Interviewer: What chemical problem does this site on the Bacteroidota copper chaperone pose?

Designer: Its strands expose greasy isoleucines among polar and charged side chains, beside an acidic loop. A binder must cover the former without leaving the latter short of water or partners. All structures and binding outcomes here are computed, not measured.

Interviewer: The target sequence is: MIAIFKTSVINSEQAENIKPYLDQLHTIIAWNFDLEDCDNILRIESTTNVSVSVISILEEYGFLCEEIY

Our first baseline, a 90-residue minibinder, is: GSEEEYQLKVKYPNSEEAYEKVRKIVMRFYLGFKELGVADKAIFRPYDPEAEYQIGEVYFYREIEEVVEYLKKRLEKVVEGVEVEVELLN

Structure prediction before any mutation:
């Protein structure tokens, strides 16, 4: 399954700070950011629905995170 | 090969400006999903001034309905009259 999120992560340094926590979610197959996108898009492929966990992780670190439908 | 592949088709007006803008956005989109391992290929033929409209195609190994609105919104910011469709290929 694929999930896409709008975020307030604006640069690679910020993305690197949350990388360890996303990598600990074992059902995530792969993820990446498009930080040149006006909404700073996070894309995730996973075997389960990880949206609540992803949103919680980003919000814990002070970033906005909203899933796109 | 696999019988389950999804075709994303982007149809847009025949103008050289639209072609360049749409191609850039769609290829960037494709490369991001290819890096994830879910996109197979993208087909963007050279601009044809005699065509009634232009088409770009991206092929995925997964259901991609979640991404259709995301891509459409990006394209609509730069080009009017864009259509985005997804079809399961057999």
């Amino acid at each position: 399954m694929i999930a896409i999120f709008k975020t307030s992560v604006i640069n690679s340094e910020q993305a690197e700070n949350i990388k360890p926590y996303l990598d600990q979610l074992h059902t995530i197959i792969a993820w990446n950011f498009d930080l040149e996108d006006c909404d700073n898009i996070l894309r995730i492929e996973s075997t389960t629905n990880v949206s609540v966990s992803v949103i919680s992780i980003l919000e814990e670190y002070g970033f906005l995170c909203e899933e796109i439908y | 090969g696999s019988e389950e592949e999804y075709q994303l088709k982007v149809k847009y007006p025949n103008s050289e400006e639209a072609y360049e803008k749409v191609r850039k956005i769609v290829m960037r989109f494709y490369l991001g999903f290819k890096e994830l391992g879910v996109a197979d290929k993208a087909i963007f033929r050279p601009y044809d001034p005699e065509a009634e409209y232009q088409i770009g195609e991206v092929y995925f190994y997964r259901e991609i309905e979640e991404v259709v609105e995301y891509l459409k919104k990006r394209l609509e910011k730069v080009v009017e009259g864009v259509e985005v469709e997804v079809e399961l290929l057999n």

Is Arg28Gln + Glu69Ser worth synthesizing for tighter binding?

Designer: Probably not; predicted binding looks unchanged. On the binder's first helix, Gln28 gives up arginine's salt bridges to target Asp34 and Glu36. On the second, Ser69 gains a hydrogen bond to the backbone of target Tyr69, which may compensate.

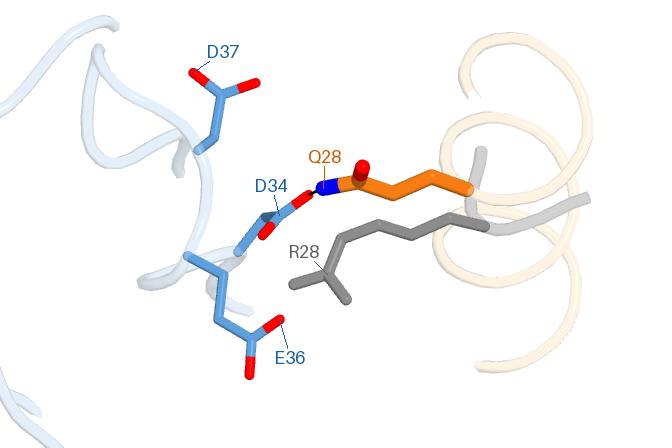
Arg28Gln near target Asp34, Glu36 and Asp37, with the old side chain gray, the new orange and target residues blue. Here and below, any dashes link polar atoms that lie close in one sampled model; the discussion ignores those that don't recur across predictions.

Interviewer: Does Gly32Asp + Ile64Trp improve on the baseline?

Designer: No, it is a predicted step backward. Binder Gly32 hydrogen-bonds through its backbone to target Asn32, while loop residue Ile64 grazes target Ile2. Either larger replacement might crowd the interface, but the new arrangement is uncertain.

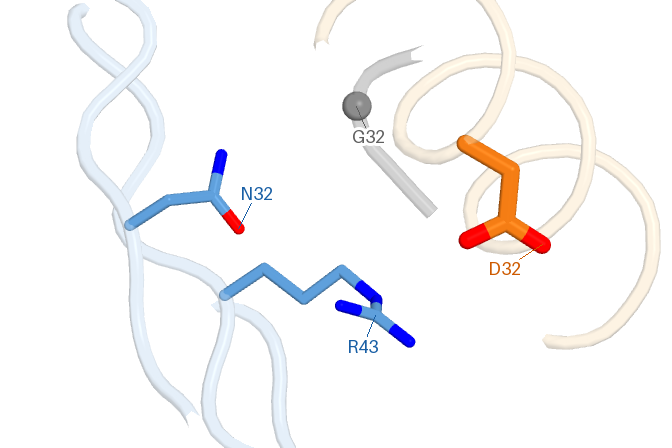
Gly32Asp beside target Asn32 and Arg43.

Interviewer: Would Gly32Ser + Arg74His hold more firmly?

Designer: No, less firmly, by prediction. Binder Arg74 forms salt bridges with target Asp37 and Asp39, which a shorter, mostly neutral histidine would struggle to keep. Serine may also crowd position 32, though no reliable structure settles this.

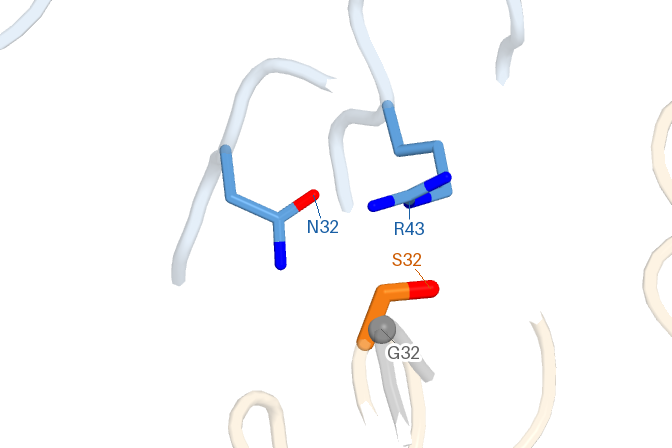
Gly32Ser laid onto the baseline pose, near target Asn32 and Arg43.

Interviewer: Does Leu36Tyr + Val67Lys + Glu69Asp favor binding?

Designer: It is predicted to disfavor it. Binder Leu36 nestles against target Ala30, Trp31, Asn32 and Arg43, and Val67 against target Ile4. The new contacts are unclear, but extra bulk or charge could disturb that packing.

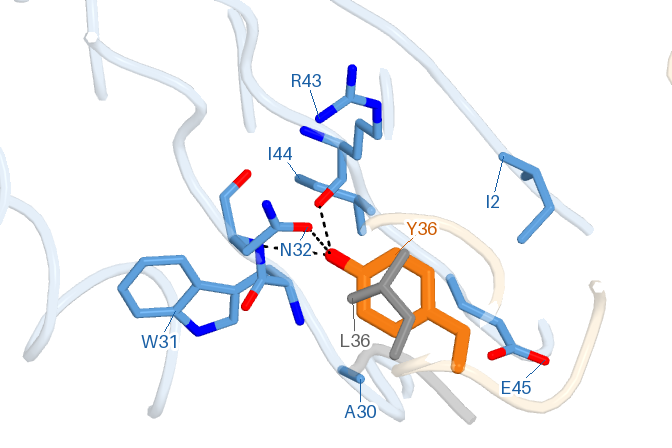
Leu36Tyr among target Ala30, Trp31, Asn32 and Arg43.

Interviewer: Good or bad for binding: Val38Arg + Val67Leu + Lys77Arg?

Designer: Neither, as modelled. The binder's two loop valines meet target Glu45 and Ile4 respectively, while its Lys77 has no steady partner. Leucine preserves the greasy character at 67, but this candidate's placement is too uncertain to explain the tie.

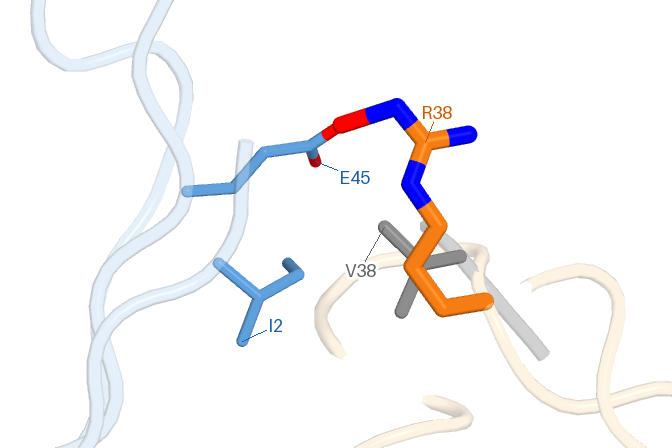
Val38Arg near target Ile2 and Glu45.

Interviewer: Is Arg28Tyr + Tyr70Ser worth making?

Designer: No, it is expected to bind worse. Binder Tyr70 rests on target Ile41, and serine has no ring to cover that surface. Position 28 also loses its charge beside the target's acids. Both explanations are inferences without a dependable structure.

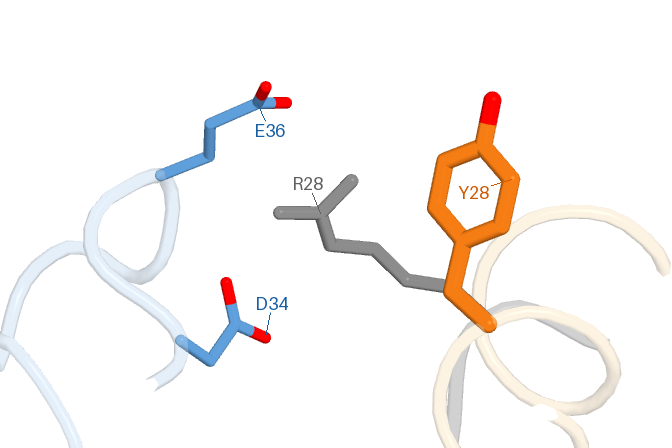
Arg28Tyr overlaid on the baseline pose, near target Asp34 and Glu36.

Interviewer: Is Gly32Lys + Leu36Lys an improvement?

Designer: No, a computed setback. Long, charged chains replace the glycine and leucine that meet target Asn32. Where they settle is unresolved, but crowding or repulsion from target Arg43 is plausible.

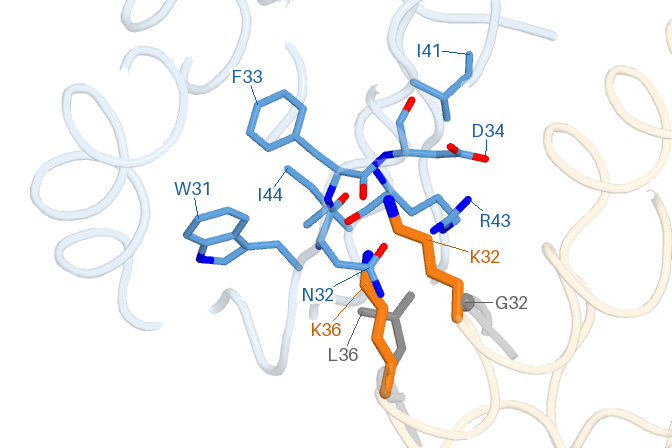
Gly32Lys + Leu36Lys on the baseline pose, near target Trp31, Asn32 and Arg43.

Interviewer: Would Gln7Ile + Arg62Glu + Val78Pro grip more tightly?

Designer: No, the predicted grip is about the same. Binder loop position 62 trades its salt bridge with target Glu45 for packing against that like charge. A new hydrogen bond to the backbone of target Met1 may offset this. Positions 7 and 78 make no steady contact before or after.

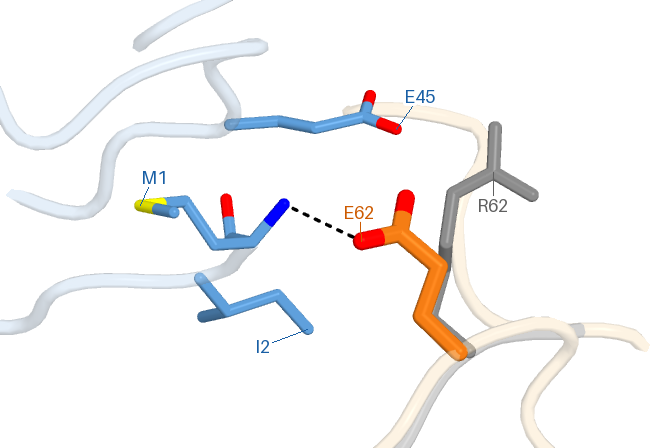
Arg62Glu beside target Met1, Ile2 and Glu45.

Interviewer: Does Phe33Ser + Leu36Lys help or hinder binding?

Designer: It hinders it, in the prediction. Binder Phe33 lies against target Ile4 and Arg43, one helical turn from the leucine. Making both polar probably strips away a hydrophobic patch, although the resulting geometry is unknown.

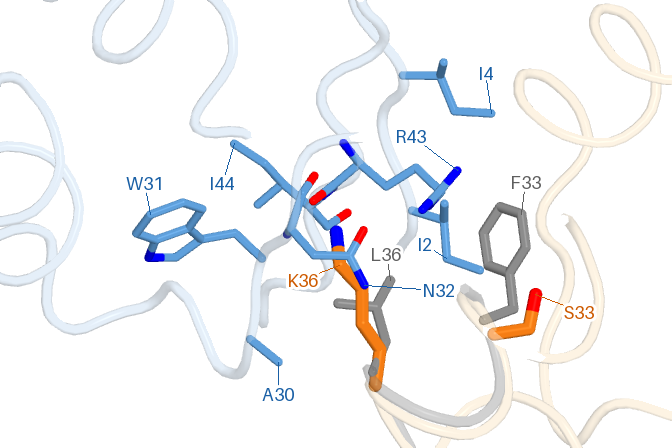
Phe33Ser + Leu36Lys on the baseline pose, near target Ile4, Trp31 and Arg43.

Interviewer: Is Val38Glu + Glu69Lys good or bad?

Designer: Bad for predicted binding. Binder Val38 touches target Glu45, so an acid there could be repelled. Binder Glu69 only brushes target Tyr69, but with no trustworthy pose, its charge reversal cannot be excused.

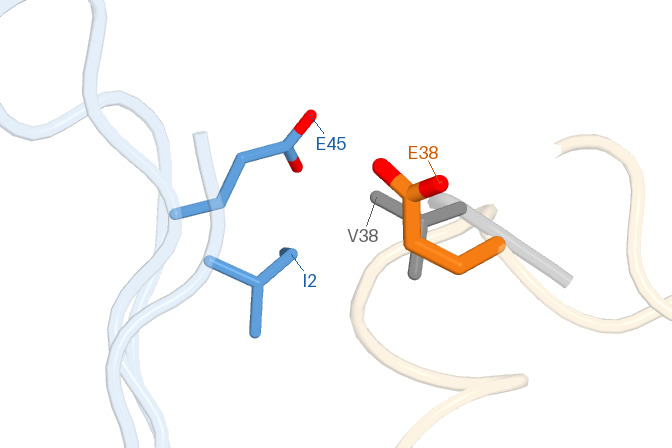
Val38Glu near target Ile2 and Glu45.

Interviewer: Does Phe33Lys + Arg62Val + Tyr70His merit synthesis?

Designer: No, weaker binding is expected. It replaces the rings covering target Ile4 and Ile41 and removes the charge paired with target Glu45. Any of these could matter, and the replacements cannot be placed reliably.

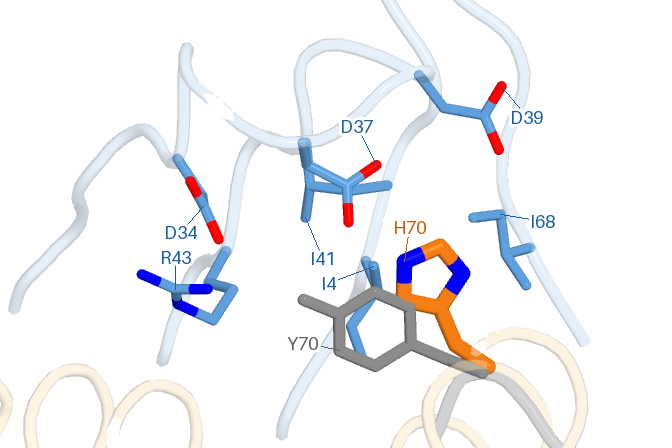
Tyr70His on the baseline pose, near target Ile4, Asp39 and Ile41.

Interviewer: Does Glu35Val + Ile64Lys + Arg74Gln beat the baseline?

Designer: No, it is predicted to fall behind. Valine cannot keep binder Glu35's hydrogen bond to target Asn32, glutamine cannot form salt bridges with the acidic loop, and lysine brings charge near target Ile2. That is chemical reasoning, since the new contacts are undetermined.

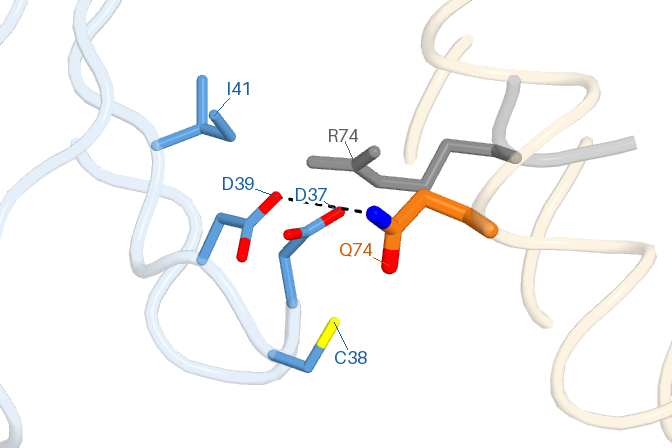
Arg74Gln near target Asp37, Asp39 and Ile41.

Interviewer: Would Leu36Lys + Glu69Lys hold on better?

Designer: No, the computed hold is weaker. No clear pose emerges, but lysine again replaces the leucine packed against target Trp31 and Arg43. A positive charge may be unwelcome there, though the change at 69 could contribute.

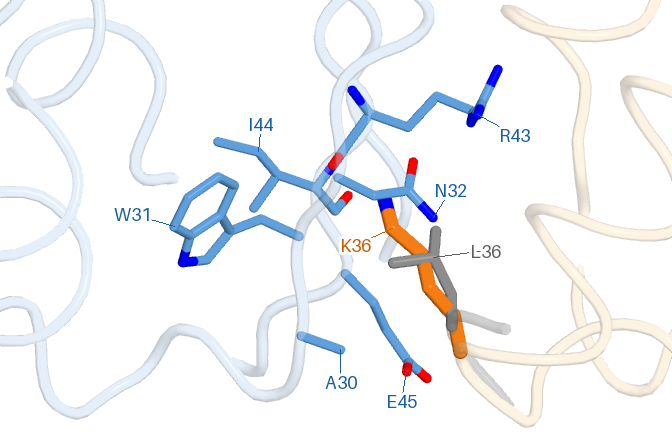
Leu36Lys on the baseline pose, near target Ala30, Arg43 and Glu45.

Interviewer: How does Leu36Lys + Val67Phe affect binding?

Designer: Unfavorably, as predicted. Phenylalanine may be too large for valine's place against target Ile4, though its fit is uncertain. Every candidate with Leu36Lys fares worse, which casts suspicion on that change without isolating it.

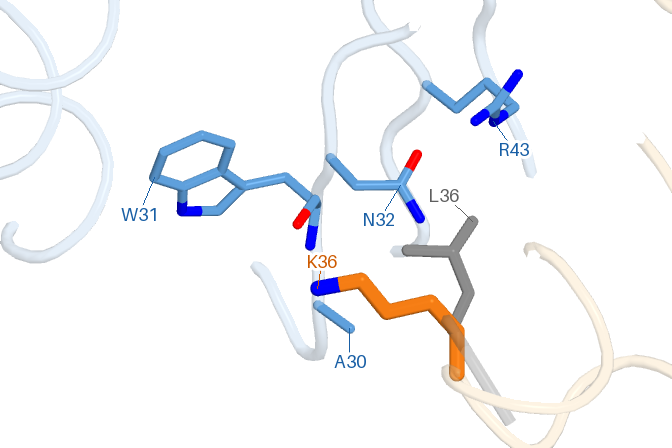
Leu36Lys on the baseline pose, near target Ala30, Trp31, Asn32 and Arg43.

Interviewer: Good or bad: Arg28Lys + Leu36Met?

Designer: Neither, by prediction, so the starting design remains the baseline. Binder Lys28 keeps the salt bridge to target Glu36 but loses the one to target Asp34. Binder Met36 retains leucine's contacts and extends to target Ile44 and Glu45, suggesting that a flexible, nonpolar chain suits this spot.

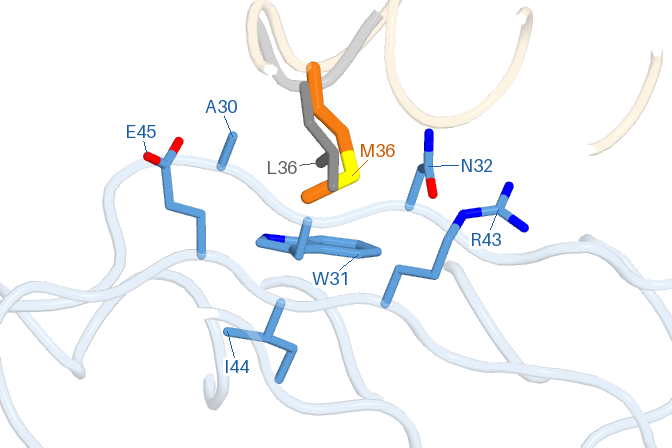
Leu36Met among target Trp31, Arg43, Ile44 and Glu45.

Interviewer: Is Glu66Pro + Arg74Lys worth synthesizing?

Designer: Yes, likely: predicted binding is far better, and this becomes the baseline. Binder Pro66 skims target Ile2 and Tyr69 as glutamate does, and now target Ile68 too. Binder Lys74 bridges only to target Asp37, while binder Tyr70 gains a hydrogen bond to target Asp39. Binder Leu36 loses its packing against target Asn32. These shifts hardly explain so large a gain. Proline may stiffen the loop, but neither change can be credited alone.

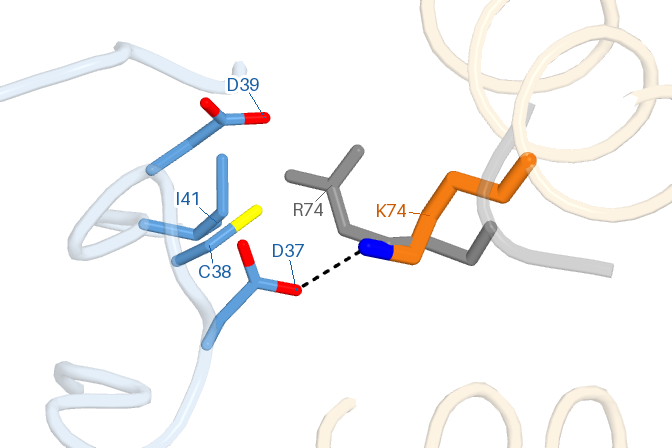
Arg74Lys near target Asp37, Asp39 and Ile41.

Interviewer: Is Arg62Gln + Glu69Asn + Lys74Arg an improvement on that baseline?

Designer: Yes, a predicted improvement, and all three carry forward. Binder Gln62 stays against target Ile2 and replaces the salt bridge with hydrogen bonds to target Glu45 and the Met1 backbone. Binder Asn69 now rests on target Tyr69 and hydrogen-bonds to its backbone. Neutral amides may suit these chain ends because they both donate and accept hydrogen bonds. Binder Arg74 also regains target Asp39, and binder Pro66 settles against target Ile4.

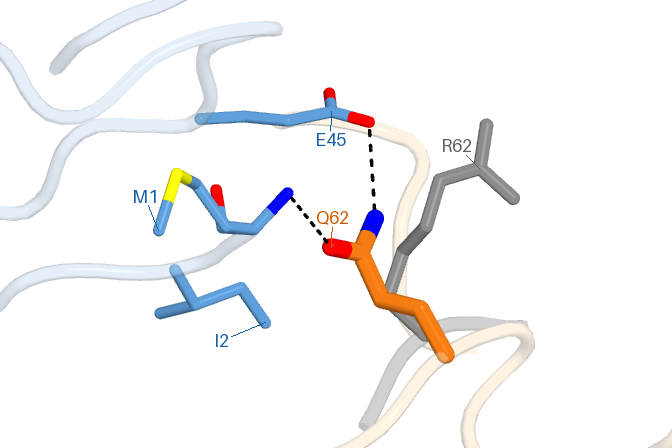
Arg62Gln beside target Met1, Ile2 and Glu45.

Interviewer: Would Glu65Arg + Arg74Lys hold more firmly?

Designer: Yes, more firmly as modelled, and both are kept. Binder Lys74 again bridges only to target Asp37, and position 65 has no steady contact either way. Binder Val67 gains packing against target Ala3, and binder Tyr70 forms a backbone-to-backbone hydrogen bond with target Tyr69. However, the binder's Pro66 leaves target Ile4 and its Asn69 loses its hydrogen bond. The added positive charge might complement this acidic target from a distance, but the cause is not isolated.

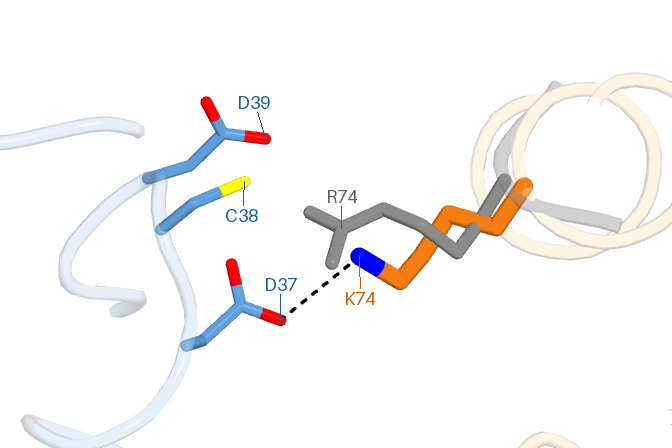
Arg74Lys beside target Asp37, Cys38 and Asp39.

Interviewer: Which design is best overall?

Designer: This last candidate, predicted to bind far better than the start, with a confidently modelled interface. It carries Arg62Gln + Glu65Arg + Glu66Pro + Glu69Asn + Arg74Lys.

Its sequence is: GSEEEYQLKVKYPNSEEAYEKVRKIVMRFYLGFKELGVADKAIFRPYDPEAEYQIGEVYFYQEIRPVVNYLKKKLEKVVEGVEVEVELLN

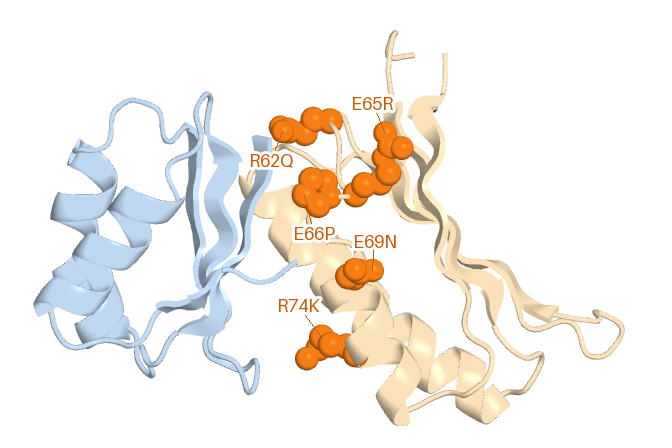
The final complex, with the target pale blue, the binder pale orange and side chains differing from the start as orange spheres.

Interviewer: What does this target want from a binder?

Designer: The predictions favor a nonpolar center with polar edges. On the binder's first helix, Phe33 covers target Ile2 and Arg43, while leucine or methionine at 36 covers target Ala30 to Asn32. The binder's tiny Gly32 and polar Glu35 hydrogen-bond to target Asn32. Its greasy loop residues Val38, Ile64 and Val67 gather around target Ile2. Binder Tyr70 does both jobs, covering target Ile4, Ile41 and Ile68 and hydrogen-bonding to the acidic loop.

At the edges, they favor positive side chains at binder positions 74 and, less strictly, 28, facing the target's aspartates. Binder Gln62, Arg65, Pro66 and Asn69 are supported only in combination with other changes. On similarly combined evidence, the predictions argue against adding a side chain at 32, making 33 polar, putting lysine or tyrosine at 36, placing an acid at 38, shrinking 70 or neutralizing 74.